# Side-chain swaps in an antibody against a Weiservirinae AAA-ATPase

The target is an AAA-ATPase from Weiservirinae: MTGVAVVAARMDAAKTLARRLGLPVSRAFSARNVTTSVRGCVLDVVLLDEGVELSREVSEALQCAMLGSPSGGEVFRLRRVSLPPPF

The starting Fv, with heavy (HC) and light (LC) chains each numbered sequentially: VH: QVQLQQSGPRLVRPSQTLSLTCAISGDSVSSGLSAWSWIRQSPSRGLEWLGRTYHSREWHDDYAVSVKSRITVNPDTSRNQFTLQLNSVTPEDTALYYCARTPGFIQIPGDYRVYWGQGTLVTVSS VL: QSALTQPASVSGSPGQSITISCTGTSSDIGRYNGVSWYQQHPDKAPKVLLYEVSRQASGVSSRFSGSKSGNTASLTISGLQAEDQADYHCSSYASPTIVVFGGGTKLTVL

Predicted starting complex, target first:
């Protein structure tokens, strides 16, 4: 299974975002709790909610979790749109 | 890398149902980053978006007004595919049909990619 | 009938810049920032170039740029190349569930 974390400012927003993305809510984290929650995890992908800012400590914790990934991991900042093109 | 493989009949008689399938590899039909559309193209009508299905907490469908009474787009998570059913076809439904993956309502900026099936030319004729 | 008006054809020479217009109304292009542009070579599926008026799809050259003013959207191709010879289509939302399309423009590179 691909190690994925969905990170938002608050836990309820992160759970909602995970559900919208089709991911289990166990993959949802808040910016405040993610350092503790990802200890010992291997992350291949981090999906940041639009507008969330990460402290240096949080960024370093995520980088550590991604070091175990064969790909080295990757962080993506998400963008929400109301009307994507149909094609 | 996402790939879409279309299948289905190329000749359909008037009044029958046109059914096409689009099999997906490299992505999940239930991905919240994607939407799954059917498009057709003909010389007389140009490009026409027909409809889409996508998952955001639950499954959603959007259909073009011109076909809304006759169209269904269904996801199939177990086979990782989605289908087009267009009922009561007439010769005006003759067209080249494509399935496509587009980014959805949650996007990764700089990774806006549209993937297309190979196209299926469907003729509606007696 | 196409709801959006595009010129039937345009032409240019290699190295030139050309602009293709797409004119709608205050109910579509004038209201929504959902204008997209597609390139289509013969016997191929359309390829998205731009979305949301001016955002480049992934892997699309910066030679393709877009803008809109009032009810008219524009696609500009700079540094025209032979492989740019194709049909070009615009689209816009006219409501949250209605998309309108231009009739297409054939670009010839001389």
């Amino acid at each position: 299974m691909t190690g994925v974390a969905v990170v938002a400012a608050r836990m309820d927003a992160a759970k909602t975002l995970a559900r919208r993305l089709g991911l289990p809510v166990s993959r949802a984290f808040s910016a405040r709790n993610v350092t503790t929650s990802v200890r010992g995890c291997v992350l291949d992908v981090v999906l940041l909610d639009e507008g969330v800012e990460l402290s240096r400590e949080v960024s370093e914790a995520l980088q550590c979790a991604m070091l175990g990934s064969p790909s080295g991991g990757e962080v993506f900042r998400l963008r929400r749109v109301s009307l994507p093109p149909p094609f | 890398q996402v790939q879409l493989q279309q299948s289905g009949p190329r000749l359909v008689r008037p009044s029958q149902t046109l059914s096409l399938t689009c099999a997906i590899s490299g992505d999940s039909v239930s991905s919240g980053l994607s939407a799954w559309s059917w498009i057709r193209q003909s010389p007389s009508r140009g490009l026409e978006w027909l409809g889409r299905t996508y998952h955001s907490r639950e499954w959603h469908d959007d259909y073009a007004v011109s076909v809304k009474s006759r169209i269904t787009v269904n996801p199939d998570t177990s086979r990782n595919q989605f289908t087009l059913q267009l009922n009561s076809v007439t010769p005006e439904d003759t067209a080249l049909y494509y399935c496509a993956r587009t980014p959805g309502f949650i996007q990764i900026p700089g990774d806006y990619r549209v993937y297309w099936g190979q196209g299926t030319l469907v003729t509606v004729s007696s | 009938q196409s709801a959006l008006t595009q010129p039937a054809s345009v032409s240019g020479s290699p190295g030139q810049s050309i602009t293709i217009s797409c004119t709608g109304t205050s109910s579509d292009i004038g209201r929504y920032n959902g204008v997209s542009w597609y390139q289509q070579h013969p016997d191929k599926a359309p390829k998205v170039l731009l979305y949301e008026v001016s955002r480049q799809a992934s892997g699309v050259s910066s030679r393709f740029s877009g803008s809109k003013s009032g009810n008219t959207a524009s696609l500009t191709i700079s540094g025209l190349q032979a492989e740019d010879q194709a049909d070009y289509h615009c689209s816009s939302y006219a409501s949250p569930t209605i998309v309108v399309f231009g009739g297409g423009t054939k670009l010839t590179v001389l």

Binding has not been measured, and every structure and outcome here is a computed prediction.

1. HC A35I, in CDR-H1, ranks higher than the starting design. Alanine has no steady contact with the target, whereas isoleucine reaches target P84. The longer branched side chain probably helps by covering the nonpolar proline ring. This design becomes the reference, on which further swaps are made and judged.

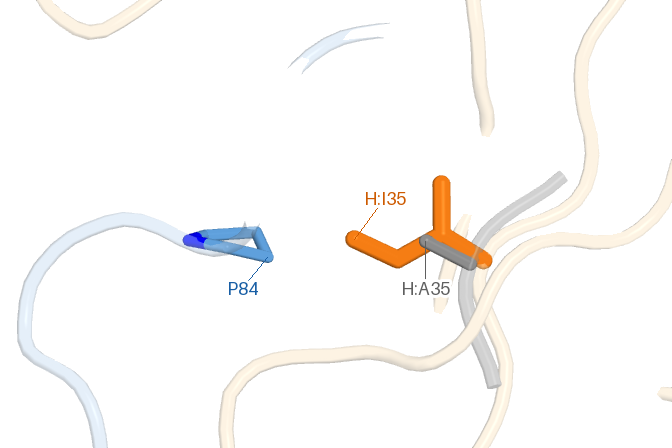
HC A35I beside target P84, with the old side chain gray, the new one orange and the target blue. Here and below, any dashes link polar atoms that lie close in one sampled model; the text goes by what most predictions agree on, which may be fewer bonds.

2. HC S37R/T102S is predicted to be neutral, so the reference stays. In CDR-H1, arginine keeps serine's contact with target F87 and adds hydrogen bonds to the backbone of target P85 and P86. In CDR-H3, positions 102 and 100 both lose touch with F87, so gains and losses may cancel.

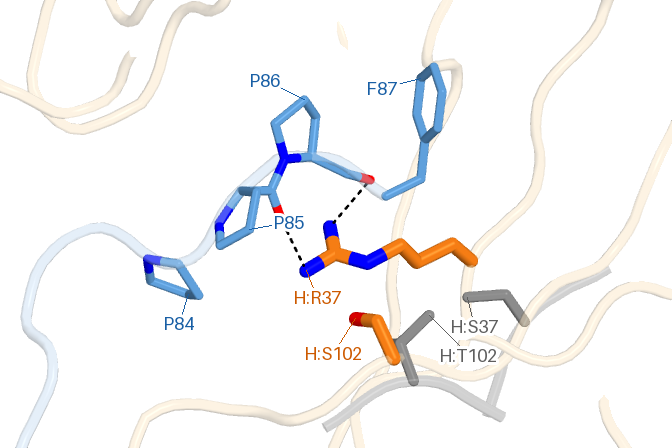
HC S37R/T102S with target P84, P85, P86 and F87.

3. HC R52N/F105V ranks lower and is dropped. Valine preserves the CDR-H3 backbone hydrogen bond to target V81 but gives up phenylalanine's spread over target S82, L83 and P84. Losing that aromatic cover is a likely cost, although the CDR-H2 swap also removes a faint contact with P84.

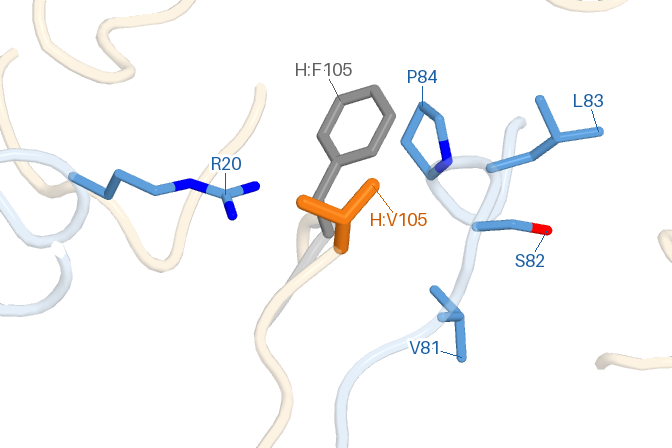
HC F105V with target V81, S82, L83 and P84.

4. HC G104K/F105L ranks far worse than the reference. The variant cannot be placed reliably on the target, so its contacts are unknown. In the reference CDR-H3, G104 grazes target V81 and P84 while F105 lies along the same stretch. Crowding by lysine and loss of the ring could both contribute.

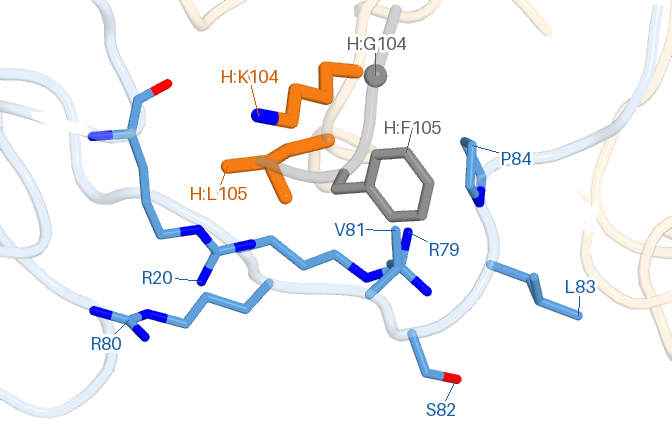
HC G104K/F105L laid onto the reference pose, near target R20 and R79 through P84.

5. HC S37L/I108S is predicted to be strongly deleterious and is discarded. In the reference, S37 in CDR-H1 meets target F87, and I108 in CDR-H3 meets target F76. Serine would offer F76 less nonpolar surface, but with no dependable model of this complex, neither swap can be singled out.

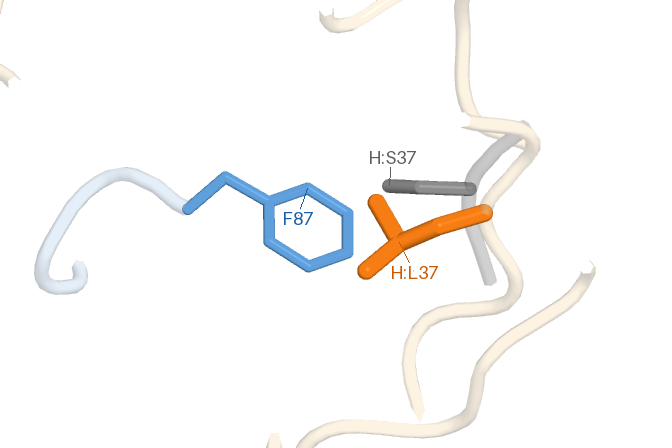
HC S37L laid onto the reference pose, beside target F87.

6. With HC G32I/T102V, the design ranks worse. Isoleucine in CDR-H1 touches target R20 and L21 but lacks glycine's backbone hydrogen bond to L21, while valine in CDR-H3 adds contact with target P85. Hydrogen bonds around target F87 change partners, and HC R57 nears the like-charged target R20. The lost L21 bond and the repulsion may outweigh the added contacts.

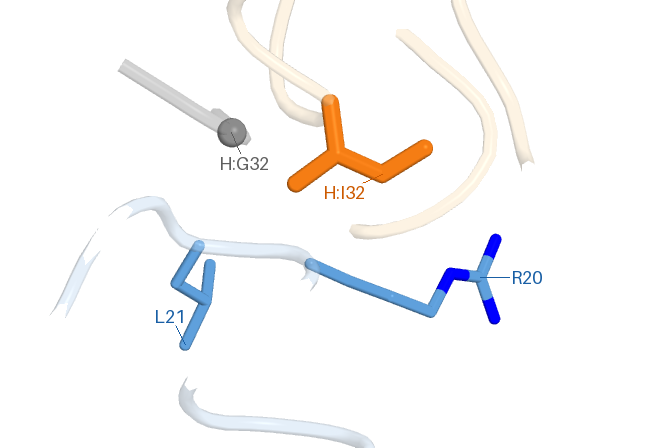
HC G32I with target R20 and L21.

7. HC G104M/I108W, both in CDR-H3, ranks far lower. The swaps add bulk where glycine skims target V81 and P84 and where isoleucine rests against target F76. Overfilling is plausible, but the prediction settles on no trustworthy arrangement that could confirm it.

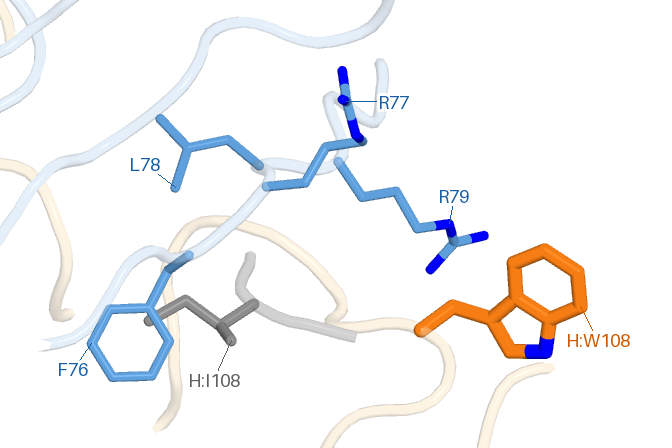
HC I108W laid onto the reference pose, near target F76 through R79.

8. HC S31G leaves the ranking essentially unchanged and is not kept. This CDR-H1 serine only brushes target L21, so glycine has little to lose. A hydrogen bond appearing between LC S36 and the target F87 backbone brings no evident advantage.

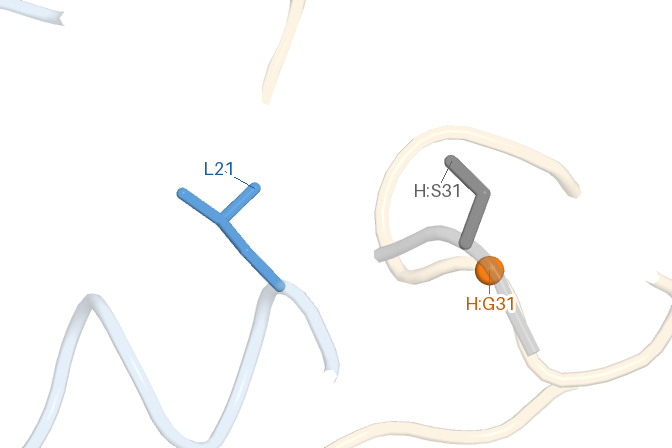
HC S31G beside target L21.

9. HC R57L/LC G34E is predicted to be beneficial and becomes the reference. In CDR-H2, leucine lies against target R19 as well as R20, and a positive charge beside those arginines is gone. In CDR-L1, glutamate reaches target L83 and P86, where glycine hardly met P86. Reduced repulsion, fuller packing or both could be responsible.

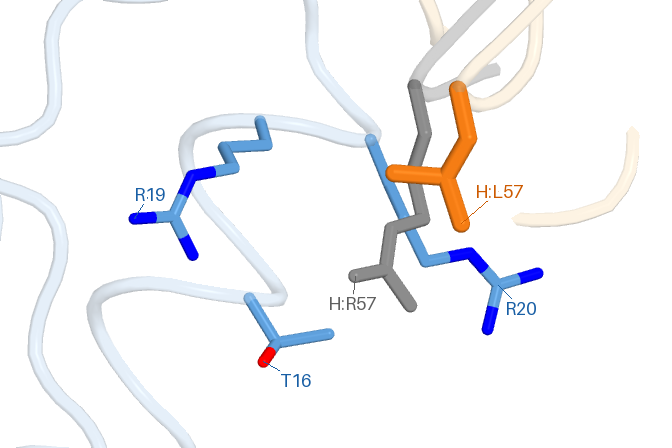
HC R57L with target T16, R19 and R20.

10. LC R55N/S91R ranks below the new reference. Asparagine in CDR-L2 removes a like charge near target R79, but also the contact with it. In CDR-L3, serine's hydrogen bond to the target P86 backbone gives way to an arginine that presses against P86 and F87 and bonds to the F87 backbone. These contacts do not clearly explain the decline.

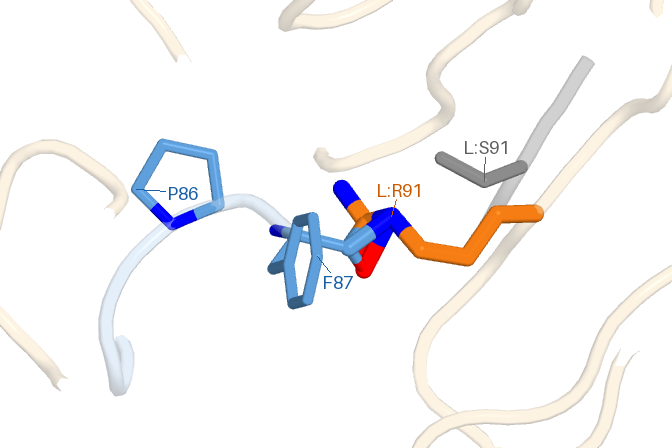
LC S91R with target P86 and F87.

11. HC F105L/Q107T is predicted to be deleterious. Both CDR-H3 positions keep their backbone pairing with target V81 and R79. However, leucine loses target S82 while picking up V81 and L83, and threonine loses glutamine's packing against V81 and redirects its side-chain hydrogen bond to the R79 backbone. Side-chain fit seems to matter even when the pairing survives.

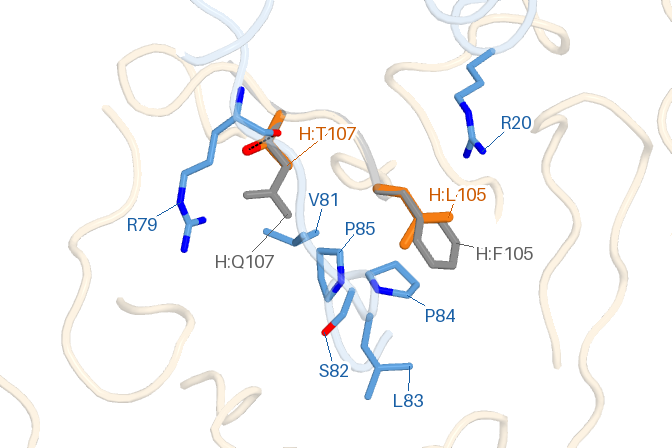
HC F105L/Q107T with target R79 and V81 through P85.

12. HC P109E, in CDR-H3, ranks better and is carried forward. Proline leans on target R79, whereas glutamate lies against target R77 and forms a backbone-to-backbone hydrogen bond with it. Proline has no amide hydrogen to donate, so replacing it probably extends the pairing along the target strand. The negative charge may also suit these arginines, though no salt bridge appears.

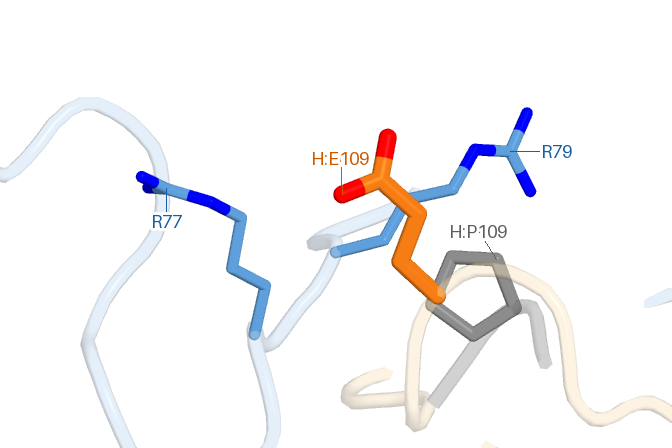
HC P109E with target R77 and R79.

13. HC G104F ranks lower. Like glycine, phenylalanine only grazes target V81 and P84, and it adds just a glancing touch on target R20. Because this swap stands alone, it suggests that CDR-H3 benefits from glycine's small size or backbone freedom here.

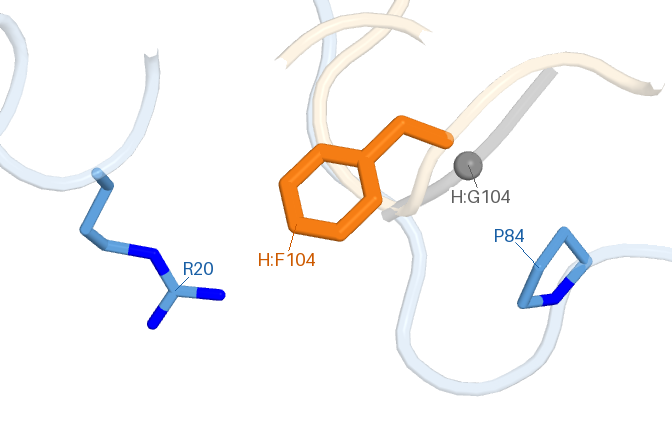
HC G104F with target R20 and P84.

14. HC S56D/T102A ranks higher and takes over as the reference. In CDR-H2, aspartate turns a marginal contact with target R20 into a salt bridge. In CDR-H3, alanine still touches target F87, whose backbone gains hydrogen bonds from HC S37 and R52 as its contact with LC F101 is lost. Charge pairing and extra room for F87 are both plausible contributors.

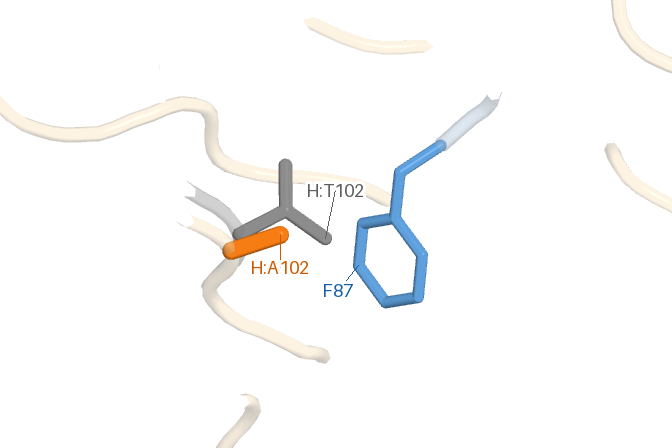
HC T102A beside target F87.

15. LC V99L, in CDR-L3, ranks about level with the reference and is left out. Leucine meets target P86 and F87 just as valine does, suggesting that either aliphatic side chain serves. Elsewhere, HC F105 gains contact with target L83 and HC R52 loses its bond to target F87.

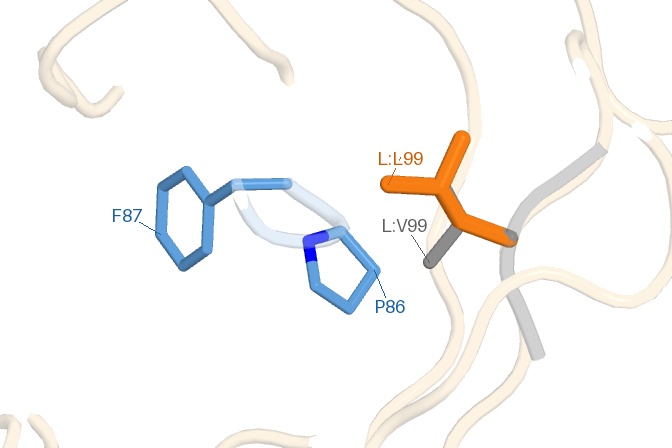
LC V99L with target P86 and F87.

16. LC Y51G/R55K is predicted to be neutral, and the reference holds. Glycine removes the framework tyrosine's contact with target P85, while lysine in CDR-L2 keeps a positive charge near target R79. New contacts from HC P103 to target P85 and LC S91 to target P86 may compensate for the missing ring.

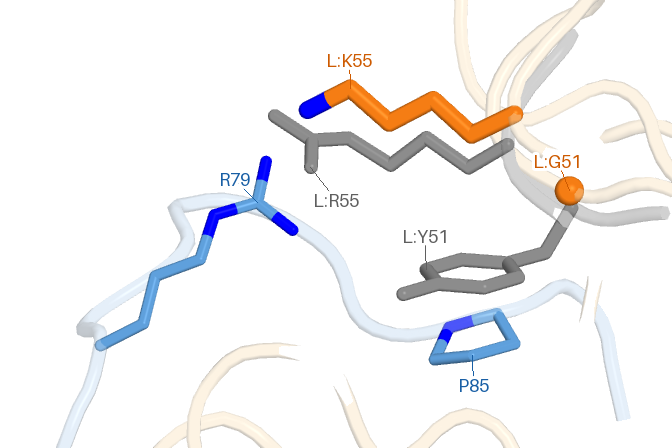
LC Y51G/R55K with target R79 and P85.

17. HC S30D ranks about the same and is not adopted. Neither serine nor aspartate at this CDR-H1 position makes steady contact with the target, so the added charge apparently finds no partner.

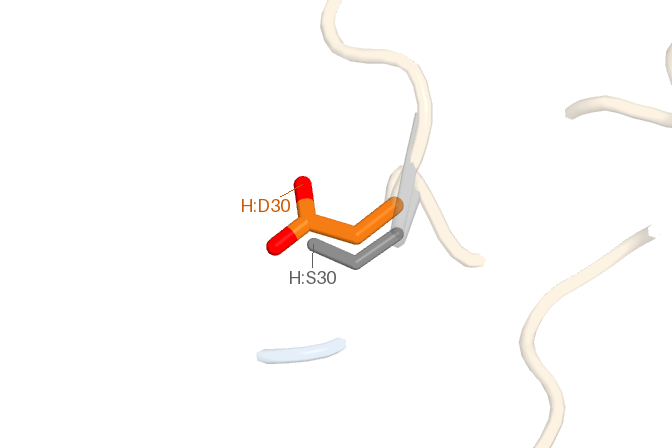
HC S30D, with no target residue close enough to be drawn.

The best design overall is design 14, which carries HC A35I/S56D/R57L/T102A/P109E and LC G34E. It ranks far better than the start, and its interface is predicted with confidence.

Its sequence: VH: QVQLQQSGPRLVRPSQTLSLTCAISGDSVSSGLSIWSWIRQSPSRGLEWLGRTYHDLEWHDDYAVSVKSRITVNPDTSRNQFTLQLNSVTPEDTALYYCARAPGFIQIEGDYRVYWGQGTLVTVSS VL: QSALTQPASVSGSPGQSITISCTGTSSDIGRYNEVSWYQQHPDKAPKVLLYEVSRQASGVSSRFSGSKSGNTASLTISGLQAEDQADYHCSSYASPTIVVFGGGTKLTVL

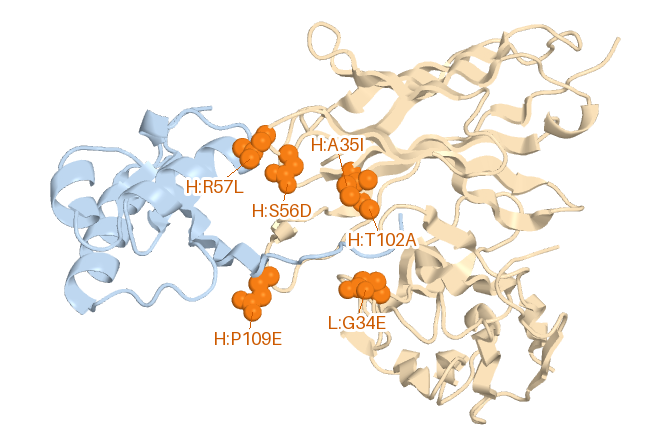
The whole final complex, with the target pale blue, the binder pale orange and side chains that differ from the start as orange spheres.

The predictions favor a binder that encloses the target's proline-rich tail, L83 to F87, mainly with nonpolar and aromatic side chains. HC I39, W49, A100, A102, V114 and W116 join LC Y38 and V99 around target F87, while HC S37 and R52 hydrogen-bond to its backbone. HC I35, F105 and Y112 and LC Y93 cover the prolines, and LC Y32 and E34 meet target L83.

They also favor backbone pairing of HC F105, Q107 and E109 with target V81, R79 and R77, flanked by nonpolar HC I106 and I108 and a salt bridge from LC E52 to target R79. At the target helix, the preferred arrangement has acidic HC D56 and uncharged HC L57 by the arginines, with HC G32 bonded to the target L21 backbone. Among the retained swaps, only HC A35I and P109E show a predicted benefit on their own, since the others come in pairs.

The predictions argue against bulk at HC 104 and proline at HC 109. On the less direct evidence of paired swaps, they also discourage replacing the aromatic ring at HC 105 or making HC I108 much smaller or larger.